# Designing a minibinder against a viral tail protein

The target is a tail protein from a viral metagenome, possibly a single domain of it.

Target sequence: MSFDKKQITDFTERILKRSGMYSHEALDQMLKTLAQESHFGTYLYQRGGGPAKGPWQVEVGNEKDIWKNYLTGQSELVAAIKEITGVTGPNPDALEGDLRYNLIMARITYRRKRPRLPPVGATIEQAHYWKKHYNTFAGKGTIEEFIANSKKYLGV

Starting binder sequence: IPLSEESLSNMREAYNALKKGETPKKEVLERVKGLVPWVKGLIEEGELEVSEEDMKMIKELIKMLEQ

Co-folded model of the target and the binder:
């Protein structure tokens, strides 16, 4: 059972805008990442007990690093996270259980990377961007899977 | 980060037209113009993974489009 495409698209757009991290490229990348990471919200955590949490599969170690090494210089974003989610520091329970917080942390995973996101609709380039900058467990997810899941859940 | 064959084909087509002093097809030019800012960023960060031949073509194409 996966998310309704219209509802999760509207939700993702709203949260990206509220957090100040919206672009057309960000929305497109985040929806395709969702398709890849949890089959569009089919699961909230890895079976067998891995570190990735929530539908965007953000790792608890990555969350900790974001707070320590990125958000300390981002006062406006920190204030937005608090306003939206109530979270003010690493919180793995919220990472799994608050869809807003999971999305925000996933978006930041990309935002802190130097090259900007690929253009809307450039799924192959987006898959390579995801593999390089998001997929922290080498060899588990593939470019081919990302493309196939994007087509399956988003029709692209 | 590599470029898709579709993206490279559009860039090569635009490059070839401009090199001849011709205007690329409207659809091709619009797609290439959409790619250029992102590709420039990849070049600046050393993250564009294309052949040496394509890298040279892409850099010349960007220069021609910025004239």
């Amino acid at each position: 059972m996966s998310f309704d495409k219209k509802q999760i698209t509207d939700f993702t757009e709203r949260i990206l805008k509220r957090s100040g991290m919206y672009s057309h490229e960000a929305l497109d990348q985040m929806l395709k990442t969702l398709a890849q990471e949890s089959h569009f919200g089919t699961y909230l955590y890895q079976r067998g007990g891995g570190p990735a949490k929530g539908p965007w599969q953000v790792e608890v170690g990555n969350e900790k690093d974001i707070w320590k090494n990125y958000l300390t210089g981002q006062s406006e974003l920190v204030a937005a996270i608090k306003e939206i989610t109530g979270v003010t520091g690493p919180n793995p329970d919220a990472l799994e259980g608050d869809l807003r917080y999971n999305l925000i942390m996933a978006r930041i995973t990309y935002r802190r990377k130097r090259p900007r996101l690929p253009p809307v609709g450039a799924t192959i380039e987006q898959a390579h961007y995801w593999k390089k900058h998001y997929n922290t467990f080498a060899g588990k997810g593939t470019i081919e899977e990302f493309i196939a899941n994007s087509k399956k859940y988003l029709g692209v | 980060i590599p470029l898709s064959e579709e993206s490279l084909s559009n860039m090569r087509e635009a490059y070839n037209a401009l090199k001849k002093g011709e205007t690329p097809k409207k659809e091709v030019l619009e797609r290439v113009k959409g790619l250029v800012p992102w590709v420039k960023g990849l070049i600046e960060e050393g993250e564009l993974e294309v052949s040496e031949e394509d890298m040279k073509m892409i850099k010349e194409l960007i220069k021609m489009l910025e004239q």

All structures and outcomes here are computed predictions, and none has been confirmed by experiment.

## Step 1: P2Q

Problem: How does P2Q, in the binder's N-terminal loop, compare with the starting design?

Solution: It is inferior by the score and is dropped. Proline rests against target H128, which glutamine only grazes. Binder E49 gains a salt bridge to target K132, but binder E47 loses its hydrogen bond to target H133. Proline's rigid ring probably suits H128 better than a flexible polar chain.

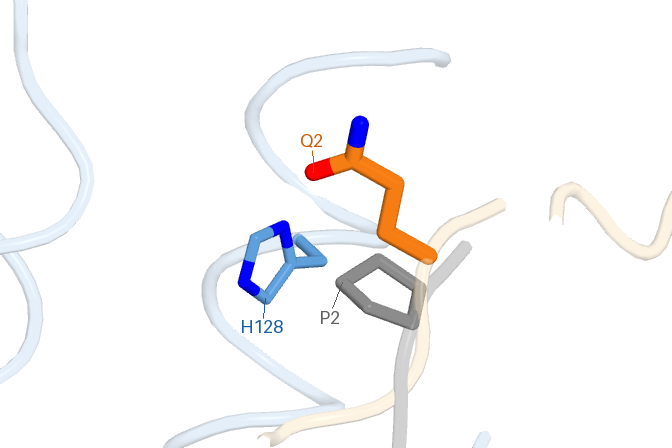
P2Q beside target H128, with the old side chain gray, the new one orange and target residues blue. Each close-up shows one of several predicted models, with close polar atoms joined by dashes; the text goes by what most predictions agree on, which may be fewer bonds.

## Step 2: L35M

Problem: What does L35M do in the binder's second helix?

Solution: The change is expected to help and becomes the running best. Methionine keeps leucine's contact with target P119 and also reaches E125, probably because its unbranched chain extends farther.

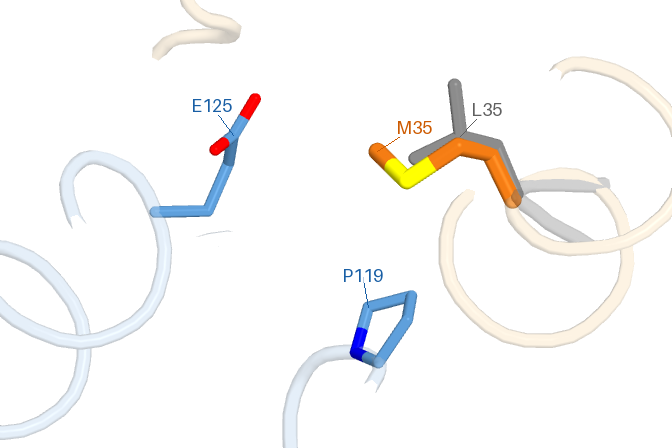
L35M with target P119 and E125.

## Step 3: E47F

Problem: How does E47F, in the loop after the second helix, affect the running best?

Solution: It is predicted to be harmless but no better, so E47 stays. Phenylalanine gives up the salt bridge to target K132, keeps contact with P115 and adds R114. Binder I1 also reaches P115. The extra packing may offset the lost charge pair.

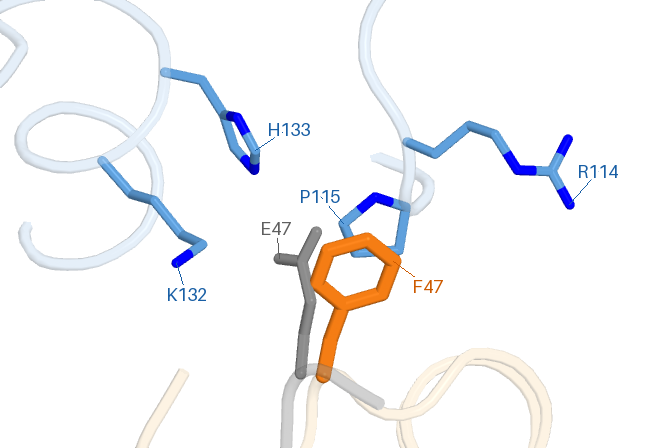
E47F with target R114, P115, K132 and H133.

## Step 4: W38M

Problem: What follows from W38M in the second helix?

Solution: The calculation strongly disfavors it, and W38 stays. Tryptophan covers target R116, L117, P118, P119 and E125 and hydrogen-bonds to the R116 backbone. With methionine, the binder cannot be placed reliably. A broad ring seems necessary against this proline-rich loop.

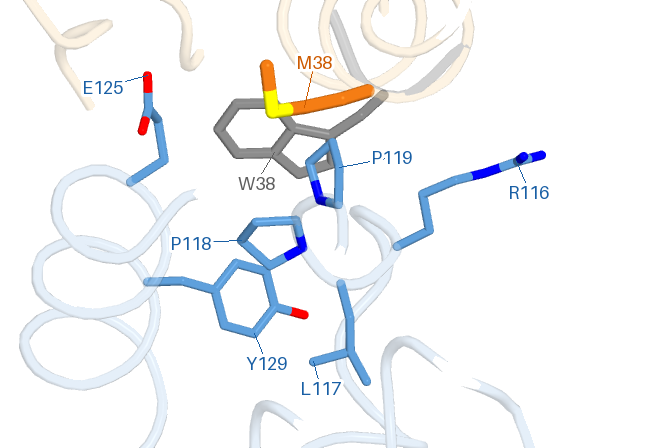
W38M laid onto the earlier design's pose, with target R116 to P119, E125 and Y129.

## Step 5: L3F/G34V

Problem: How does the binder fare with L3F/G34V, in the N-terminal loop and second helix?

Solution: The pair is expected to hurt badly and is discarded. Phenylalanine, like leucine, only brushes target E125, while valine sits more closely against P119 than glycine does. These contacts do not explain the loss, and neither change can be blamed alone.

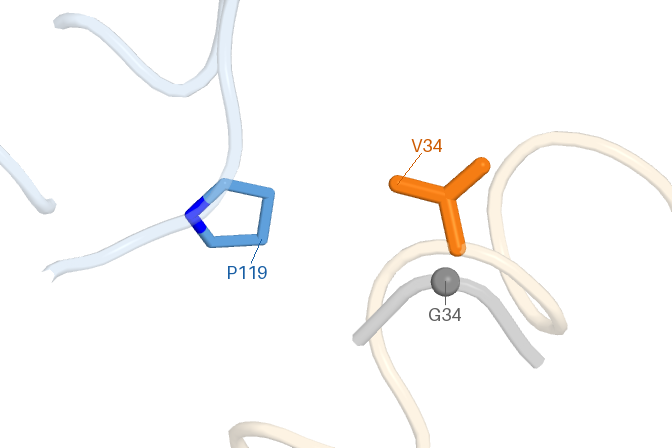
G34V beside target P119.

## Step 6: L3M

Problem: What happens with L3M alone?

Solution: This is predicted to be harmful, so L3 remains. Both side chains make only glancing contact with target E125, leaving no clear explanation at the interface. Leucine may instead support the binder's own loop.

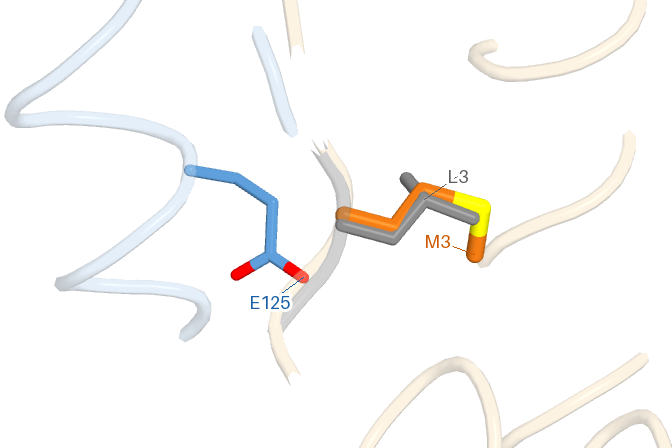
L3M beside target E125.

## Step 7: G34S/W38Y

Problem: How does G34S/W38Y, both in the second helix, compare with the running best?

Solution: Superior by the score, the pair joins L35M in the running best. Serine, like glycine, hardly meets target P119. Tyrosine loses tryptophan's contact and hydrogen bond with R116, keeps L117 to P119 and E125, and adds Y129.

Binder I1 now meets target K132 and binder P37 meets target R116, while binder E47 loses its salt bridge. The smaller ring may allow a closer fit, but the two changes share the credit.

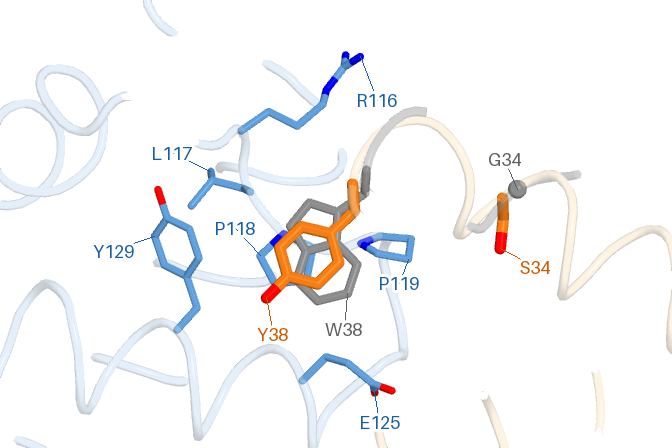
G34S/W38Y with target R116 to P119, E125 and Y129.

## Step 8: I1M

Problem: What is the effect of I1M at the binder's N-terminus?

Solution: The calculation favors it, and it enters the running best. Methionine retains isoleucine's contacts with target Y129 and K132 and adds H128, plausibly through its longer reach. Binder Y38 gains target P115, and binder E47 recovers its salt bridge to K132 while losing its hydrogen bond to H133.

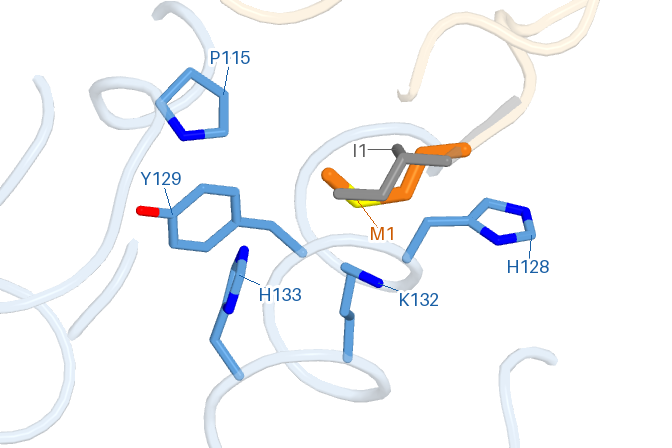
I1M with target P115, H128, Y129, K132 and H133.

## Step 9: Y38R/E44I

Problem: What does Y38R/E44I do in the second helix?

Solution: It is predicted to be very harmful and is rejected. No dependable binding arrangement emerges. Binder E44 only skims target R114, whereas Y38 is central, so losing the ring is the likelier cause. Arginine would also bring positive charge near target R116.

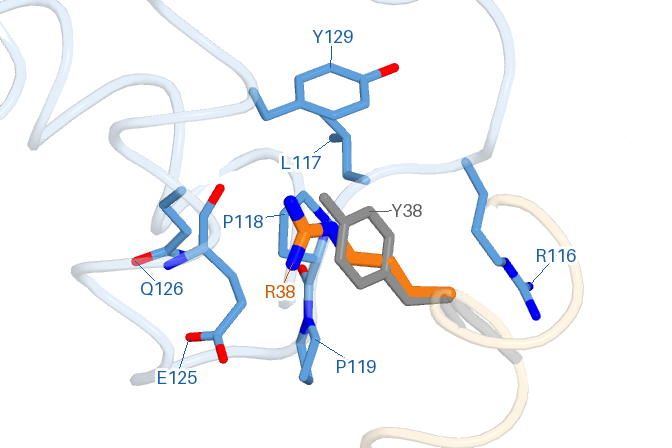
Y38R laid onto the earlier design's pose, with target R116 to P119, E125, Q126 and Y129.

## Step 10: L3M/E45F

Problem: How does L3M/E45F, in the N-terminal loop and second helix, fare?

Solution: The pair is expected to hurt and is not kept. Position 3 still only grazes target E125. Phenylalanine keeps glutamate's packing against R114 and P115 but cannot form its salt bridge to R114, and binder Y38 loses P115. Since L3M was unfavorable alone in step 6, the cost of E45F is uncertain.

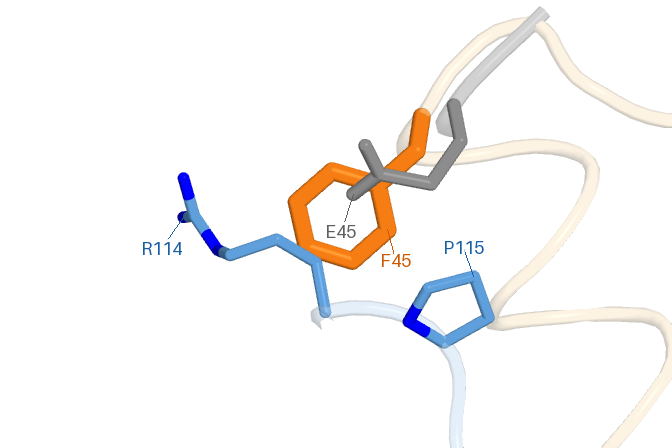
E45F with target R114 and P115.

## Step 11: P2D

Problem: What comes of P2D in the N-terminal loop?

Solution: It is far inferior by the score, so proline stays. Aspartate, like glutamine in step 1, loses close contact with target H128. Both results suggest that proline contributes a nonpolar surface and a constrained backbone.

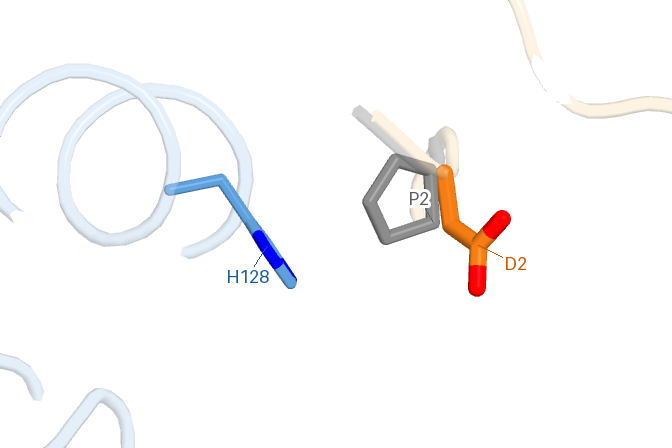
P2D beside target H128.

## Step 12: S7K

Problem: How does S7K, in the binder's first helix, affect the running best?

Solution: The calculation disfavors it, and S7 remains. Serine's hydrogen bond to target E125 gives way to a salt bridge and packing with that residue. However, binder Y38 loses target P115 and Y129, so the longer side chain may disturb the central ring's fit.

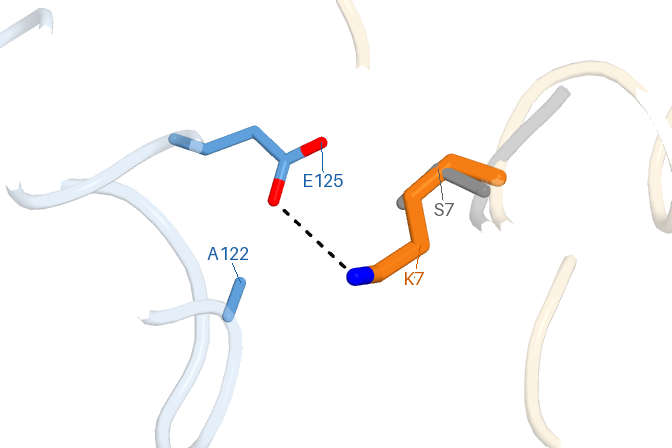
S7K with target A122 and E125.

## Step 13: S7K/L42H

Problem: What happens with S7K/L42H, which alters the first and second helices?

Solution: This pair is expected to hurt severely and is dropped. Lysine again pairs with target E125, and binder Y38 again loses P115 and Y129. Histidine keeps leucine's contact with P115 and adds Y129. The larger loss than with S7K alone suggests that a polar ring suits this spot less well than leucine.

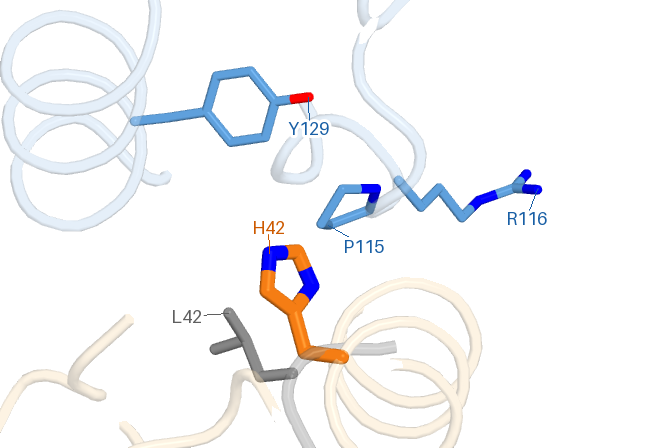
L42H with target P115, R116 and Y129.

## Step 14: Y38L

Problem: What does Y38L do in the second helix?

Solution: It is strongly disfavored by the calculation, and Y38 stays. The binder's placement becomes unreliable. Leucine is hydrophobic but presumably lacks the breadth to span target P115 to P119, E125 and Y129, echoing methionine in step 4.

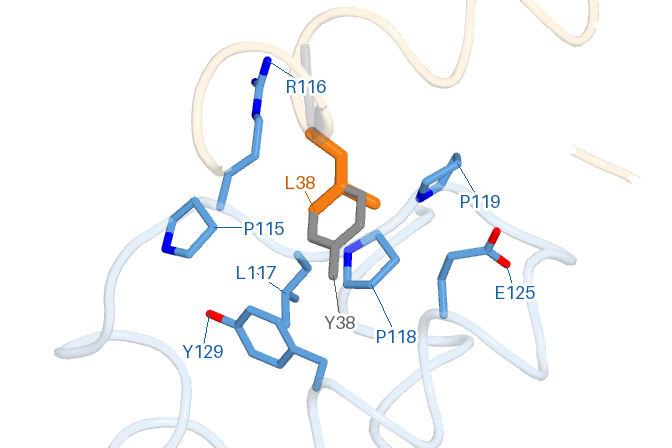
Y38L laid onto the earlier design's pose, with target P115 to P119, E125 and Y129.

## Step 15: E44D

Problem: How does E44D, late in the second helix, compare?

Solution: The two are about level by the score, so E44 stays. Glutamate only brushes target R114, and the shorter aspartate makes no lasting contact. This position appears peripheral.

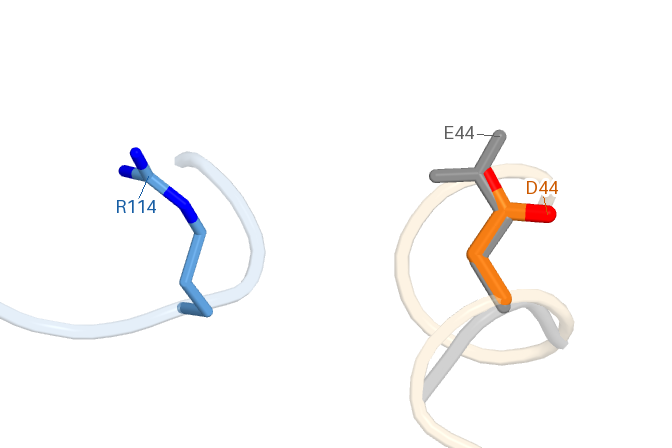
E44D near target R114.

## Step 16: M35N/E44Q

Problem: What is the effect of M35N/E44Q in the second helix?

Solution: The pair is predicted to be harmful and is set aside. Asparagine keeps target P119 but loses E125, and glutamine gives up the faint contact with R114. Steps 2 and 15 point to the shorter, polar residue at 35 as the likelier cause, though it is not tested alone.

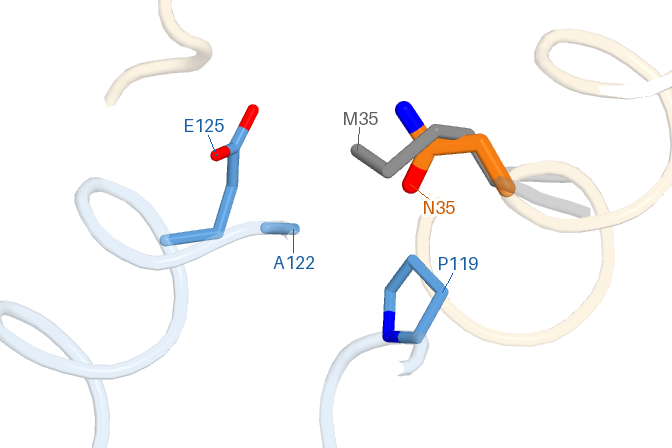
M35N with target P119, A122 and E125.

## Step 17: M35W/Y38M

Problem: How does the binder fare with M35W/Y38M, about a helical turn apart?

Solution: Far inferior by the score, this pair is discarded. The binder has no trustworthy placement on the target. A ring at 35 apparently cannot replace the one at 38 against the target's proline-rich loop, although the separate effect of M35W is unknown.

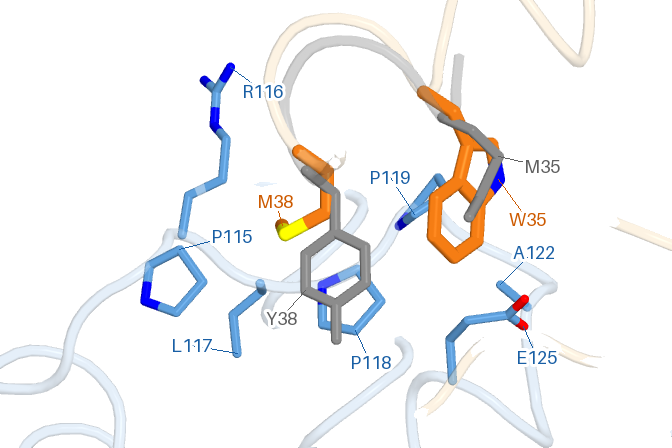
M35W/Y38M laid onto the earlier design's pose, with target P115 to P119, A122 and E125.

## Step 18: E47D

Problem: What does E47D do in the loop after the second helix?

Solution: It is predicted to be harmless, with no gain, and E47 is retained. Aspartate preserves the salt bridge to target K132, suggesting that the loop accommodates either acid.

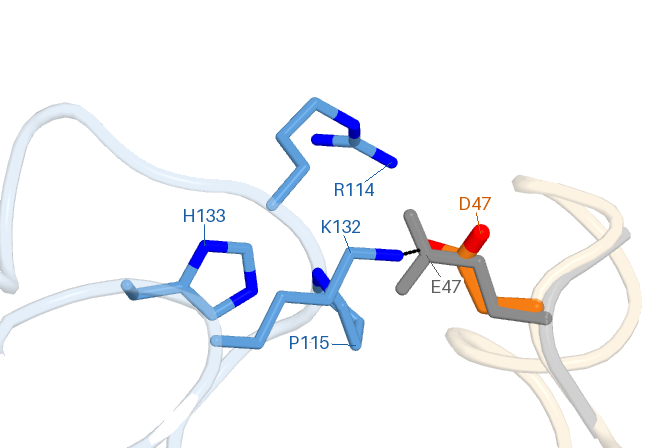
E47D with target R114, P115, K132 and H133.

## The final design

The overall best carries I1M/G34S/L35M/W38Y. It is far superior to the start by the score, and its interface is predicted with confidence.

Final binder sequence: MPLSEESLSNMREAYNALKKGETPKKEVLERVKSMVPYVKGLIEEGELEVSEEDMKMIKELIKMLEQ

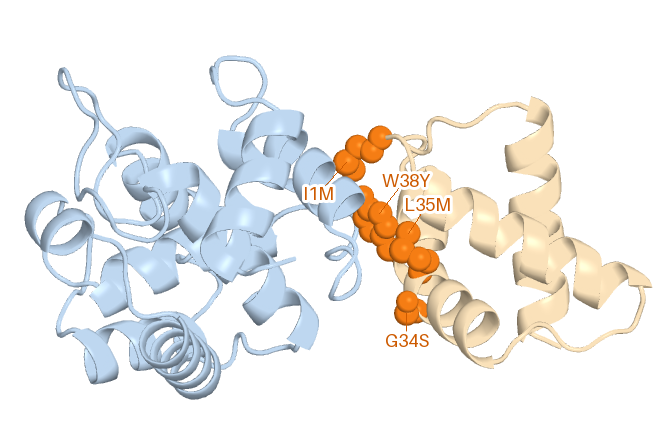
The final complex, with the target pale blue, the binder pale orange and side chains that differ from the start as orange spheres.

## What this target wants from a binder

The predictions favor an aromatic ring at binder position 38, lying across the target's P115 to P119 loop and E125. Tyrosine, introduced together with S34, also reaches Y129. Around it, they favor methionine at 35 against target P119 and E125, and leucine at 42 against P115, with binder P37 meeting R116.

At the binder's N-terminus, they favor M1 against target H128, Y129 and K132, and P2 against H128. The small polar S4 and S7 hydrogen-bond to target E125, with S4 also touching I124. Binder E45 and E47 pair with target R114 and K132, although the charge at 47 appears optional, and position 44 accepts either acid.

The calculation disfavors nonaromatic residues at 38 above all. It also argues against glutamine or aspartate at 2, replacing L3, lysine at 7, and probably asparagine at 35 or histidine at 42. A new salt bridge is not expected to help if it comes at the expense of the central ring's packing.